# Mutating an antibody against an Mth938 domain-containing protein

The target is an Mth938 domain-containing protein from Anatidae, the duck family, and this sequence may be just one of its domains. The site spans strands, loops and helices, mixing aromatic side chains with charges of both signs.

Target: MSSPEIASLSWGQMKVKGCSTTYKDCKVWPGGSRTWDWRETGTNHSPGVQPADLEEVVKKGVQTVVIGRGMSEALQVPSSTVDYLKKNGIEVVVLQTEKAVEEYNALAARGVKVGGVFHSTC

Starting antibody Fv: VH: QVQLVQSGAEVKKPGSSVKVSCKSSGGTLTDVTISWVRQAPGQGLDWMGGIDPDYDDTAYAQKFQGRVTISADIFSNTAYMELNSLTSEDTAVYFCARAEVTESGEFEVVWGQGTTVTVSS VL: QSALTQPPAVSGTPGQRVTISCSGSDSNIELYAVNWYQQFPGTAPKLLIYSDEDRPSVVPDRFSGSKSGTSASLAISGLQSEDEAEYYCAAMDKSSNAGVFGGGTQLTVL

Folding the sequences together gives this model.
Amino acid sequence: MSSPEIASLSWGQMKVKGCSTTYKDCKVWPGGSRTWDWRETGTNHSPGVQPADLEEVVKKGVQTVVIGRGMSEALQVPSSTVDYLKKNGIEVVVLQTEKAVEEYNALAARGVKVGGVFHSTC
Amino acid sequence: QVQLVQSGAEVKKPGSSVKVSCKSSGGTLTDVTISWVRQAPGQGLDWMGGIDPDYDDTAYAQKFQGRVTISADIFSNTAYMELNSLTSEDTAVYFCARAEVTESGEFEVVWGQGTTVTVSS
Amino acid sequence: QSALTQPPAVSGTPGQRVTISCSGSDSNIELYAVNWYQQFPGTAPKLLIYSDEDRPSVVPDRFSGSKSGTSASLAISGLQSEDEAEYYCAAMDKSSNAGVFGGGTQLTVL
Repeated sequence: MSSPEIASLSWGQMKVKGCSTTYKDCKVWPGGSRTWDWRETGTNHSPGVQPADLEEVVKKGVQTVVIGRGMSEALQVPSSTVDYLKKNGIEVVVLQTEKAVEEYNALAARGVKVGGVFHSTC
Repeated sequence: QVQLVQSGAEVKKPGSSVKVSCKSSGGTLTDVTISWVRQAPGQGLDWMGGIDPDYDDTAYAQKFQGRVTISADIFSNTAYMELNSLTSEDTAVYFCARAEVTESGEFEVVWGQGTTVTVSS
Repeated sequence: QSALTQPPAVSGTPGQRVTISCSGSDSNIELYAVNWYQQFPGTAPKLLIYSDEDRPSVVPDRFSGSKSGTSASLAISGLQSEDEAEYYCAAMDKSSNAGVFGGGTQLTVL
């Protein structure tokens, strides 16, 4: 299964190529995507992204996880979450969301099994 | 069908503030974004800012930064825009817009009817 | 002056195809989704096109959007008198950290 391209980005608006659904925040992995709803895990901007937010993506067997931390970089990514990914042998990239989308798409185009979680507002 | 009903027209003096409400019916303020856009007489559309009520994320256009506050109350299904330190250049129709992904996966934007704010001495 | 430049006016005759351009930059159109809105006098805008080229099912298929590099285009085929309206492109702009509308294009059907 290949990692799908993120086809468009705007504040509060994301589209994954081959998916008919538009998202606010999204998770993507080789062969799929869905809504990223922080209420499922209790995530807030601070202290930020939790390992629980990434478990689904990690279970898909990715080499790299890209985290888009918001258009204004308001979403924190604590070292415990980065360490969780590293402990699972996964390379992690944390960027402002537009740059995160660029990097994710570049990795996907090269055939890397890349997954990600993207926050499209602040 | 989702509708946005905005508060009524206002006449304001320079230096005062205005707070416009935008009530959603037929749909909630969860899983959406709300934008505020104004249009001065005979002019184009001017984006002011927006809110993601799920996370209380707000964004503001630089020209309004410090004068505008956008908020939402999910329990009352109402979004608000407050603009302070009014001048005659703030005379405009103010619109709210609600963007949502429908059940069919389409992106849908519903607009309020607009609120006329007139600033004069 | 908007970061998105549209021609102030475009005209066509019934049945023809017209295009409305939206010129931006690597800080807006190149990076972010382009939406298009239609506005009749005295009314709120209406979404025509989202995510560069997607059309809501309620919008007639004679409306289409496209994007190339830093420019976007709205095309209207089979032009009708009811298409006479103001048209706006919109996108986020990184340099101003805001959503931005183009200046608007008045379409006249002759």

All structures and binding changes here are computed from modelled interfaces, not measured. Antibody residues carry H: (heavy) or L: (light) and are numbered sequentially along each chain; unprefixed residues are the target's. Each mutant builds on the running best, initially the starting antibody.

## Mutant 1: H:V32N, H:F107Y, L:A33Y, L:Y50H

H:Val32 and L:Ala33 make backbone hydrogen bonds to Lys24 and Leu9, respectively. H:Phe107 rests against Gln13 and Thr22, which the framework residue L:Tyr50 grazes.

Predicted binding is far weaker, and no reliable binding mode emerges. Tyrosine may crowd the close backbone approach at L:33, but any of the mutations could be responsible.

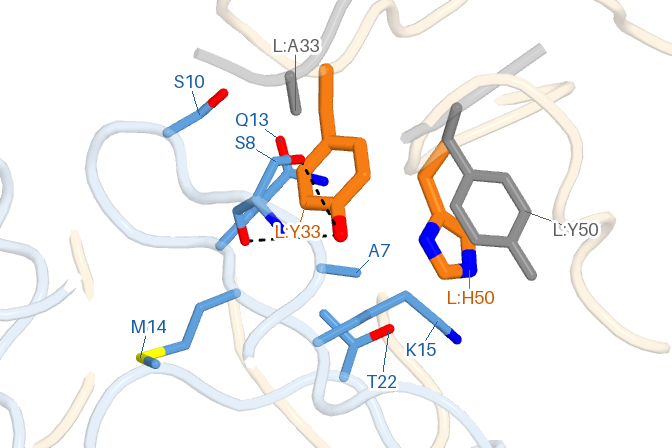
L:A33Y and L:Y50H near Ser8, Ser10 and Gln13, with old side chains gray, new ones orange and target residues blue. Here and below, any dashes link polar atoms that lie close in one sampled model; the text counts only contacts that most of the models share.

## Mutant 2: H:T33V, H:D57S, H:F107Y, L:K94R

H:Thr33 touches Trp11, H:Phe107 meets Gln13 and Thr22, and L:Lys94 forms a salt bridge with Glu98. In CDR-H2, H:Asp57 hydrogen-bonds to His45, His119, Thr121 and the Cys122 backbone.

This mutant ranks far worse. H:Val33 and H:Tyr107 keep their neighbours and L:Arg94 adds a bridge to Glu102, but H:Ser57 merely touches Cys122. Losing the carboxylate's hydrogen bonds is the likeliest cost.

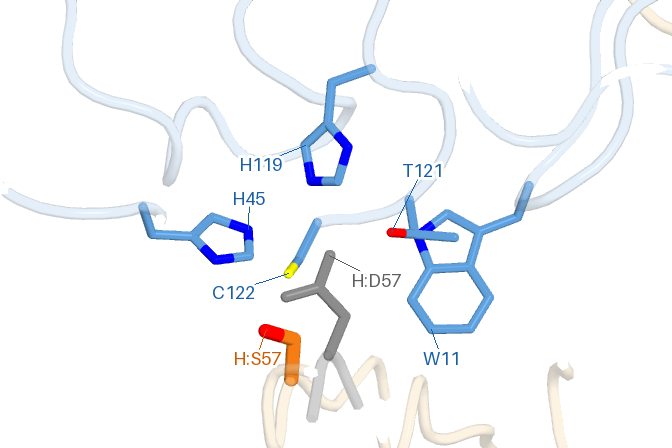
H:D57S with His45, His119, Thr121 and Cys122.

## Mutant 3: H:V32I, H:Y55F

H:Val32 bonds to Lys24 through its backbone. H:Tyr55 lies against Trp38 and His119 and hydrogen-bonds to the Trp38 backbone.

Computed binding goes down sharply. H:Ile32 only brushes Lys24, while H:Phe55 contacts Trp38 and His45 with no hydroxyl to offer. Both hydrogen bonds disappear, and either loss may matter.

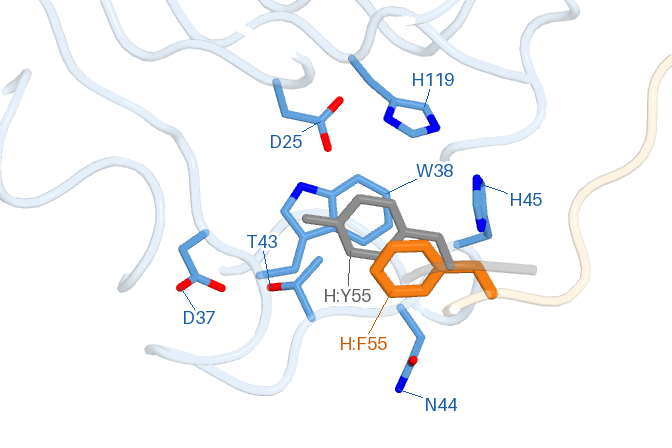
H:Y55F beside Trp38, His45 and His119.

## Mutant 4: H:D52L, H:Y55I, L:L31M, L:Y32L

H:Asp52 pairs with Lys24 and hydrogen-bonds to Thr121, and H:Tyr55 meets Trp38 and His119. L:Leu31 skims Leu9, Glu98 and Glu102. L:Tyr32 contacts Leu9 and Met71 and hydrogen-bonds to Glu98.

Predicted affinity falls steeply. H:Leu52 touches Trp11 and Thr121, H:Ile55 moves to Cys122, and both light-chain residues retain only Leu9. Neighbouring salt bridges to Lys24 and Arg39 vanish too. Aliphatic side chains apparently cannot replace this polar and aromatic network.

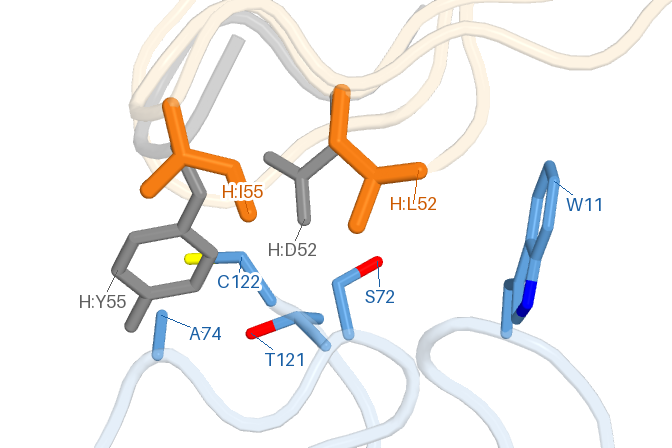
H:Y55I and H:D52L near Trp11, Thr121 and Cys122, with the old binder laid onto the new pose.

## Mutant 5: H:T58W

H:Thr58 sits in CDR-H2, in marginal contact with Trp11 and Cys122.

The mutation is predicted to weaken binding. Tryptophan makes the same faint contacts, and the distant L:Ser51 loses its hydrogen bond to Ser8. The large ring may nudge the antibody without adding useful packing.

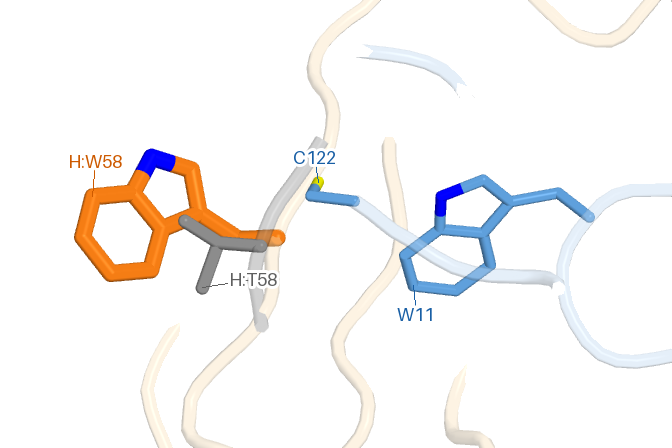
H:T58W with Trp11 and Cys122.

## Mutant 6: H:T33Y, H:D57E, H:S104D, L:K94R

H:Thr33 contacts Trp11, H:Asp57 bonds to the histidines and the target's C-terminal end, and L:Lys94 pairs with Glu98. H:Ser104 has no lasting partner.

Predicted binding is much weaker. H:Tyr33 stays on Trp11, H:Asp104 finds no partner, and L:Arg94 bridges Glu98 and Glu102. H:Glu57 keeps the charge but loses the hydrogen bonds, and H:Asp52 releases Lys24. Aspartate's exact length may matter, although the bulkier H:Tyr33 could also displace the loop.

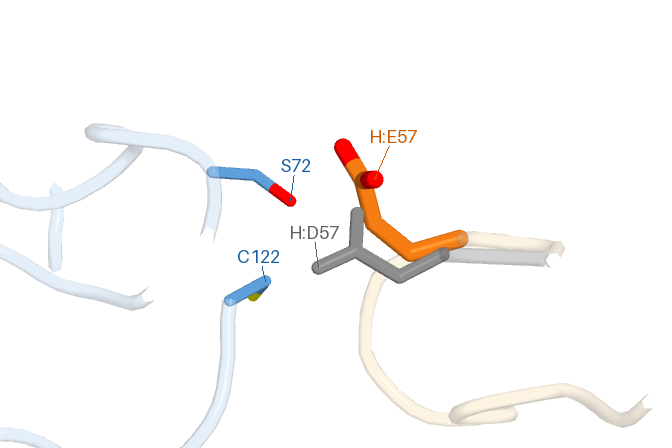
H:D57E near Ser72 and Cys122, with the old binder laid onto the new pose.

## Mutant 7: L:K94R

L:Lys94, in CDR-L3, lies against the helix residue Glu98 and forms a salt bridge with it.

Predicted affinity rises, making this the running best. Arginine keeps the bridge, though it approaches the like-charged Lys99 and L:Tyr32 loses its hydrogen bond to Glu98. The contacts do not clearly explain the gain; the broad guanidinium group may simply suit this acidic patch. Its benefit was probably masked by the accompanying mutations in mutants 2 and 6.

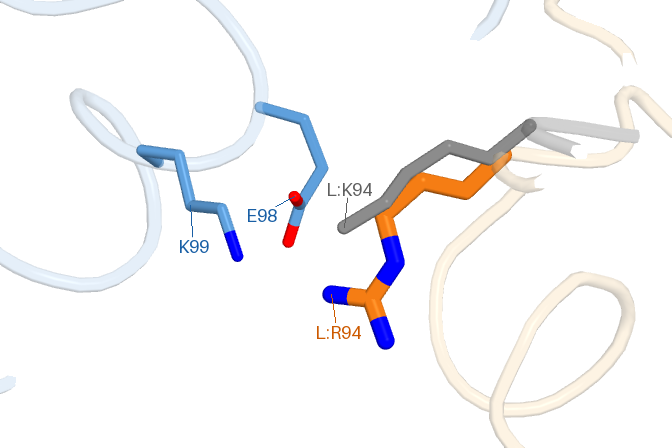
L:K94R beside Glu98 and Lys99.

## Mutant 8: H:Y55R

In the running best, H:Tyr55 sits against Trp38 and His119.

Computed binding goes down. Arginine gains a salt bridge with Asp25 and touches Trp38 and His45, but leaves His119. The new charge pair evidently does not repay the loss of tyrosine's fit.

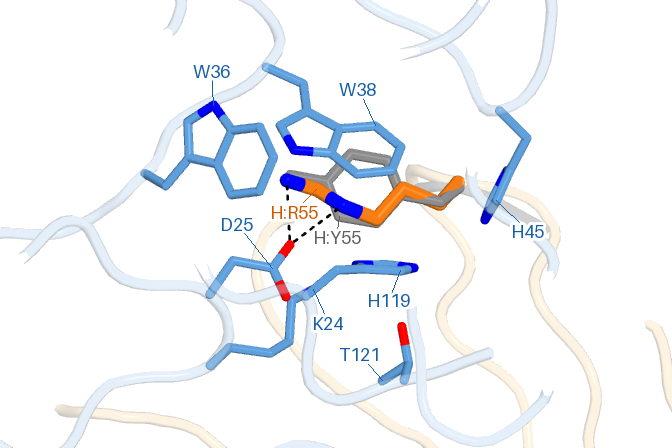
H:Y55R with Asp25, Trp38, His45 and His119.

## Mutant 9: L:N35D

L:Asn35, in CDR-L1, lightly touches Gln13.

The mutant ranks worse. Aspartate makes the same light contact, so the contacts offer little explanation. Partly burying a charge without a positive partner could be the cost.

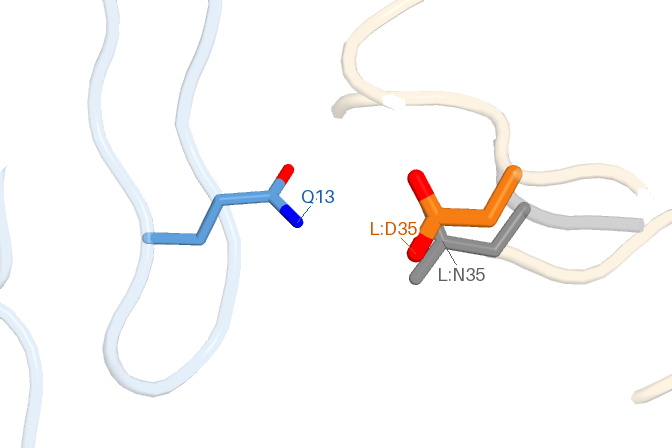
L:N35D next to Gln13.

## Mutant 10: H:Y55E, H:F107L, L:D54S, L:M92K

H:Tyr55 contacts Trp38 and His119, and H:Phe107 contacts Gln13 and Thr22. L:Asp54 pairs with Lys15, while L:Met92 rests on Ser10 and Trp11.

Predicted affinity falls a long way, and the complex cannot be modelled with confidence. Removing aromatic rings and a salt-bridge partner while placing a charge beside Trp11 probably disrupts too much at once.

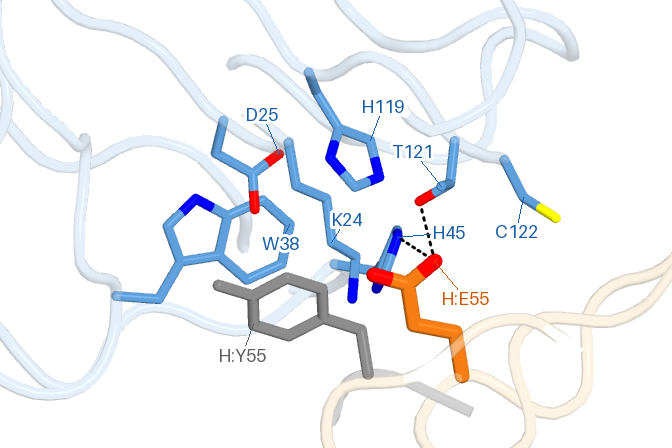
H:Y55E near Asp25, Trp38 and His119.

## Mutant 11: H:T33F, H:F107Y

H:Thr33 lies against Trp11, and H:Phe107 of CDR-H3 spans Gln13 and Thr22.

Together they are predicted to weaken binding greatly. The antibody shifts: H:Phe33 stays on Trp11, H:Tyr107 loses Thr22, and H:Asp52 loses its bonds to Lys24 and Thr121. H:Asp31 switches from Arg39 to Lys24. Similar changes accompanied H:T33Y, suggesting that a ring at H:33 is too large, though neither mutation is tested alone.

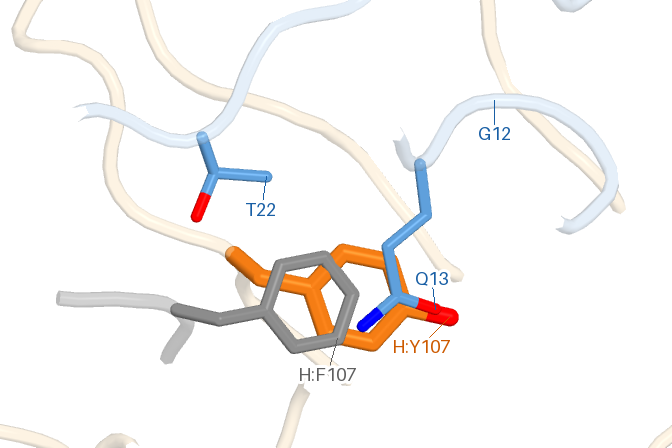
H:F107Y with Gly12, Gln13 and Thr22.

## Mutant 12: H:T30Q

H:Thr30, in CDR-H1, just reaches Arg39.

Computed binding is essentially unchanged, and the running best stays. Glutamine also only grazes Arg39, while H:Val32 regains its backbone bond to Lys24. This edge position seems to contribute little.

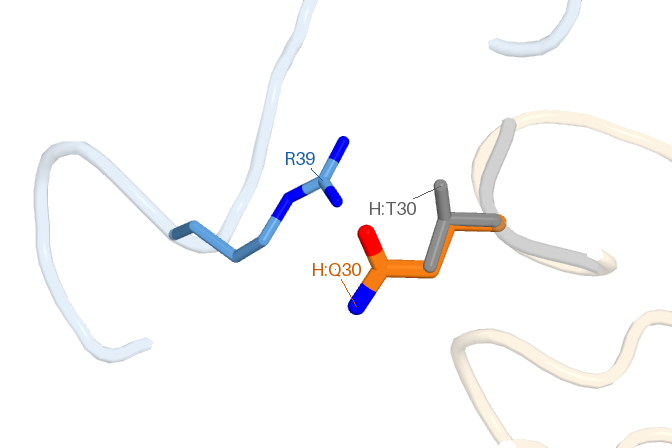
H:T30Q near Arg39.

## Mutant 13: H:E108T, L:G99M

Neither H:Glu108 in CDR-H3 nor L:Gly99 in CDR-L3 makes steady contact with the target.

Predicted binding is stronger, and both mutations join the running best. H:Thr108 remains out of contact, L:Met99 brushes Ser10, and L:Arg94 now bridges Glu102 as well as Glu98. The effect may be indirect, through loop positioning, and cannot be assigned to either mutation.

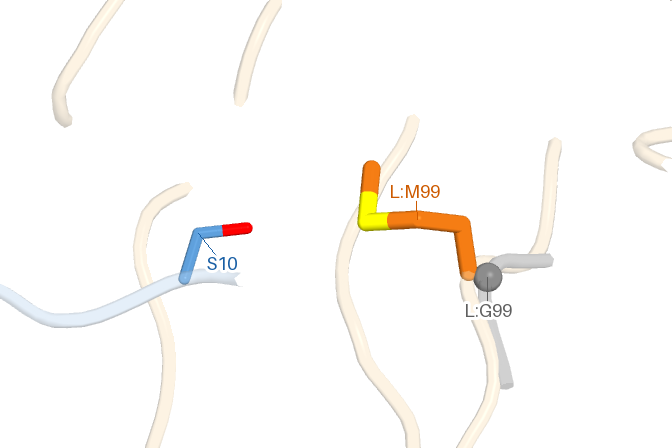
L:G99M beside Ser10.

## Mutant 14: H:D57S, L:L31I, L:Y32Q, L:A33L

H:Asp57 bonds to His45, His119, Thr121 and Cys122. In CDR-L1, L:Leu31 touches Glu98, L:Tyr32 contacts Leu9 and Glu98, and L:Ala33 pairs its backbone with that of Leu9.

This combination ranks far worse and yields no dependable structure for the complex. It alters anchoring residues on both chains, so either side could account for the drop.

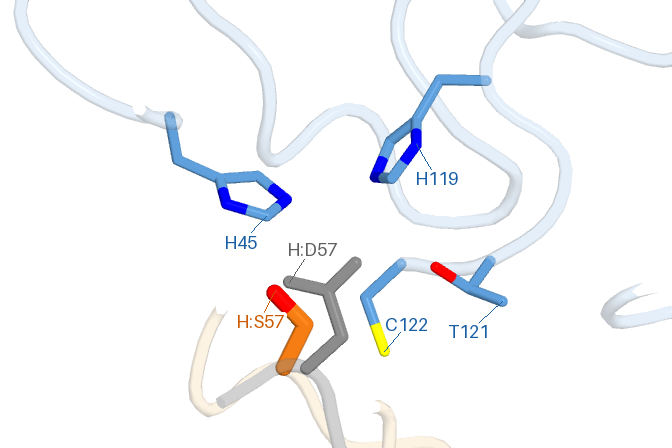
H:D57S among His45, His119, Thr121 and Cys122.

## Mutant 15: H:T58I, H:E100D, L:A33G, L:S96T

H:Thr58 grazes Cys122, and L:Ala33 makes its backbone bond with Leu9. H:Glu100 and L:Ser96 have no regular target partners.

Computed binding goes up, and all of these mutations enter the running best. The mutated positions keep much the same contacts, while H:Asp54 adds a salt bridge to Arg39. Glycine preserves the Leu9 bond and may ease the backbone's approach, but no individual contribution is isolated.

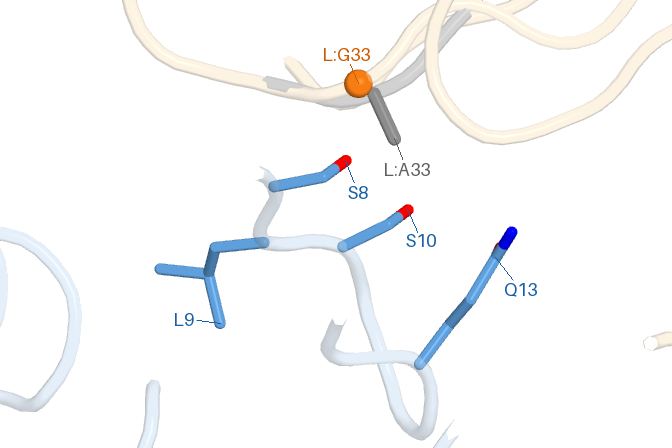
L:A33G with Ser8, Leu9, Ser10 and Gln13.

## What this target wants from a binder

Mutant 15 is the best design overall. It carries H:T58I, H:E100D, H:E108T, L:A33G, L:K94R, L:S96T and L:G99M. Its interface is modelled confidently, and its predicted binding is far stronger than the starting antibody's.

Final antibody: VH: QVQLVQSGAEVKKPGSSVKVSCKSSGGTLTDVTISWVRQAPGQGLDWMGGIDPDYDDIAYAQKFQGRVTISADIFSNTAYMELNSLTSEDTAVYFCARADVTESGEFTVVWGQGTTVTVSS VL: QSALTQPPAVSGTPGQRVTISCSGSDSNIELYGVNWYQQFPGTAPKLLIYSDEDRPSVVPDRFSGSKSGTSASLAISGLQSEDEAEYYCAAMDRSTNAMVFGGGTQLTVL

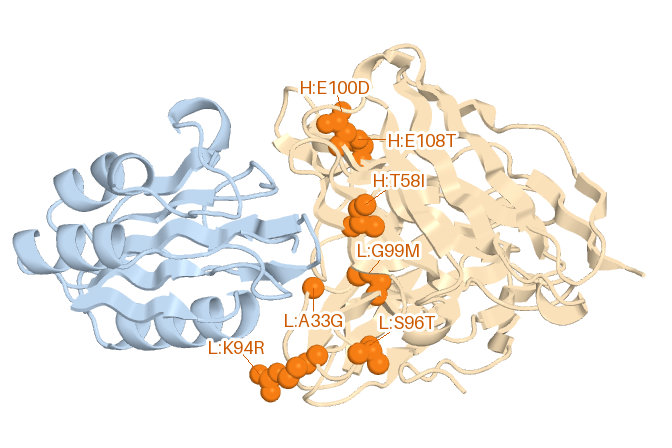
The final complex, with the target pale blue, the binder pale orange and side chains that differ from the start as orange spheres.

The predictions favor an acidic heavy chain surface: aspartates at H:31, H:52 and H:54 for Lys24 and Arg39, and at H:57 for the histidines, Thr121 and Cys122. They favor tyrosine at H:55 against Trp38, compact threonine at H:33 against Trp11, and phenylalanine at H:107 over Gln13 and Thr22.

On the light chain, they favor arginine at L:94 for Glu98 and Glu102, tyrosine at L:32, and a small residue at L:33 for backbone pairing with Leu9. L:Asp54 keeps its bridge to Lys15, and L:Met92 its contact with Trp11. Many of these preferences are inferred from combined mutations.

The predictions argue against replacing H:Tyr55 or H:Asp57, putting rings at H:33, H:58 or L:33, and placing a negative charge at L:35. Predicted gains come from keeping the central contacts intact and adjusting the residues around them.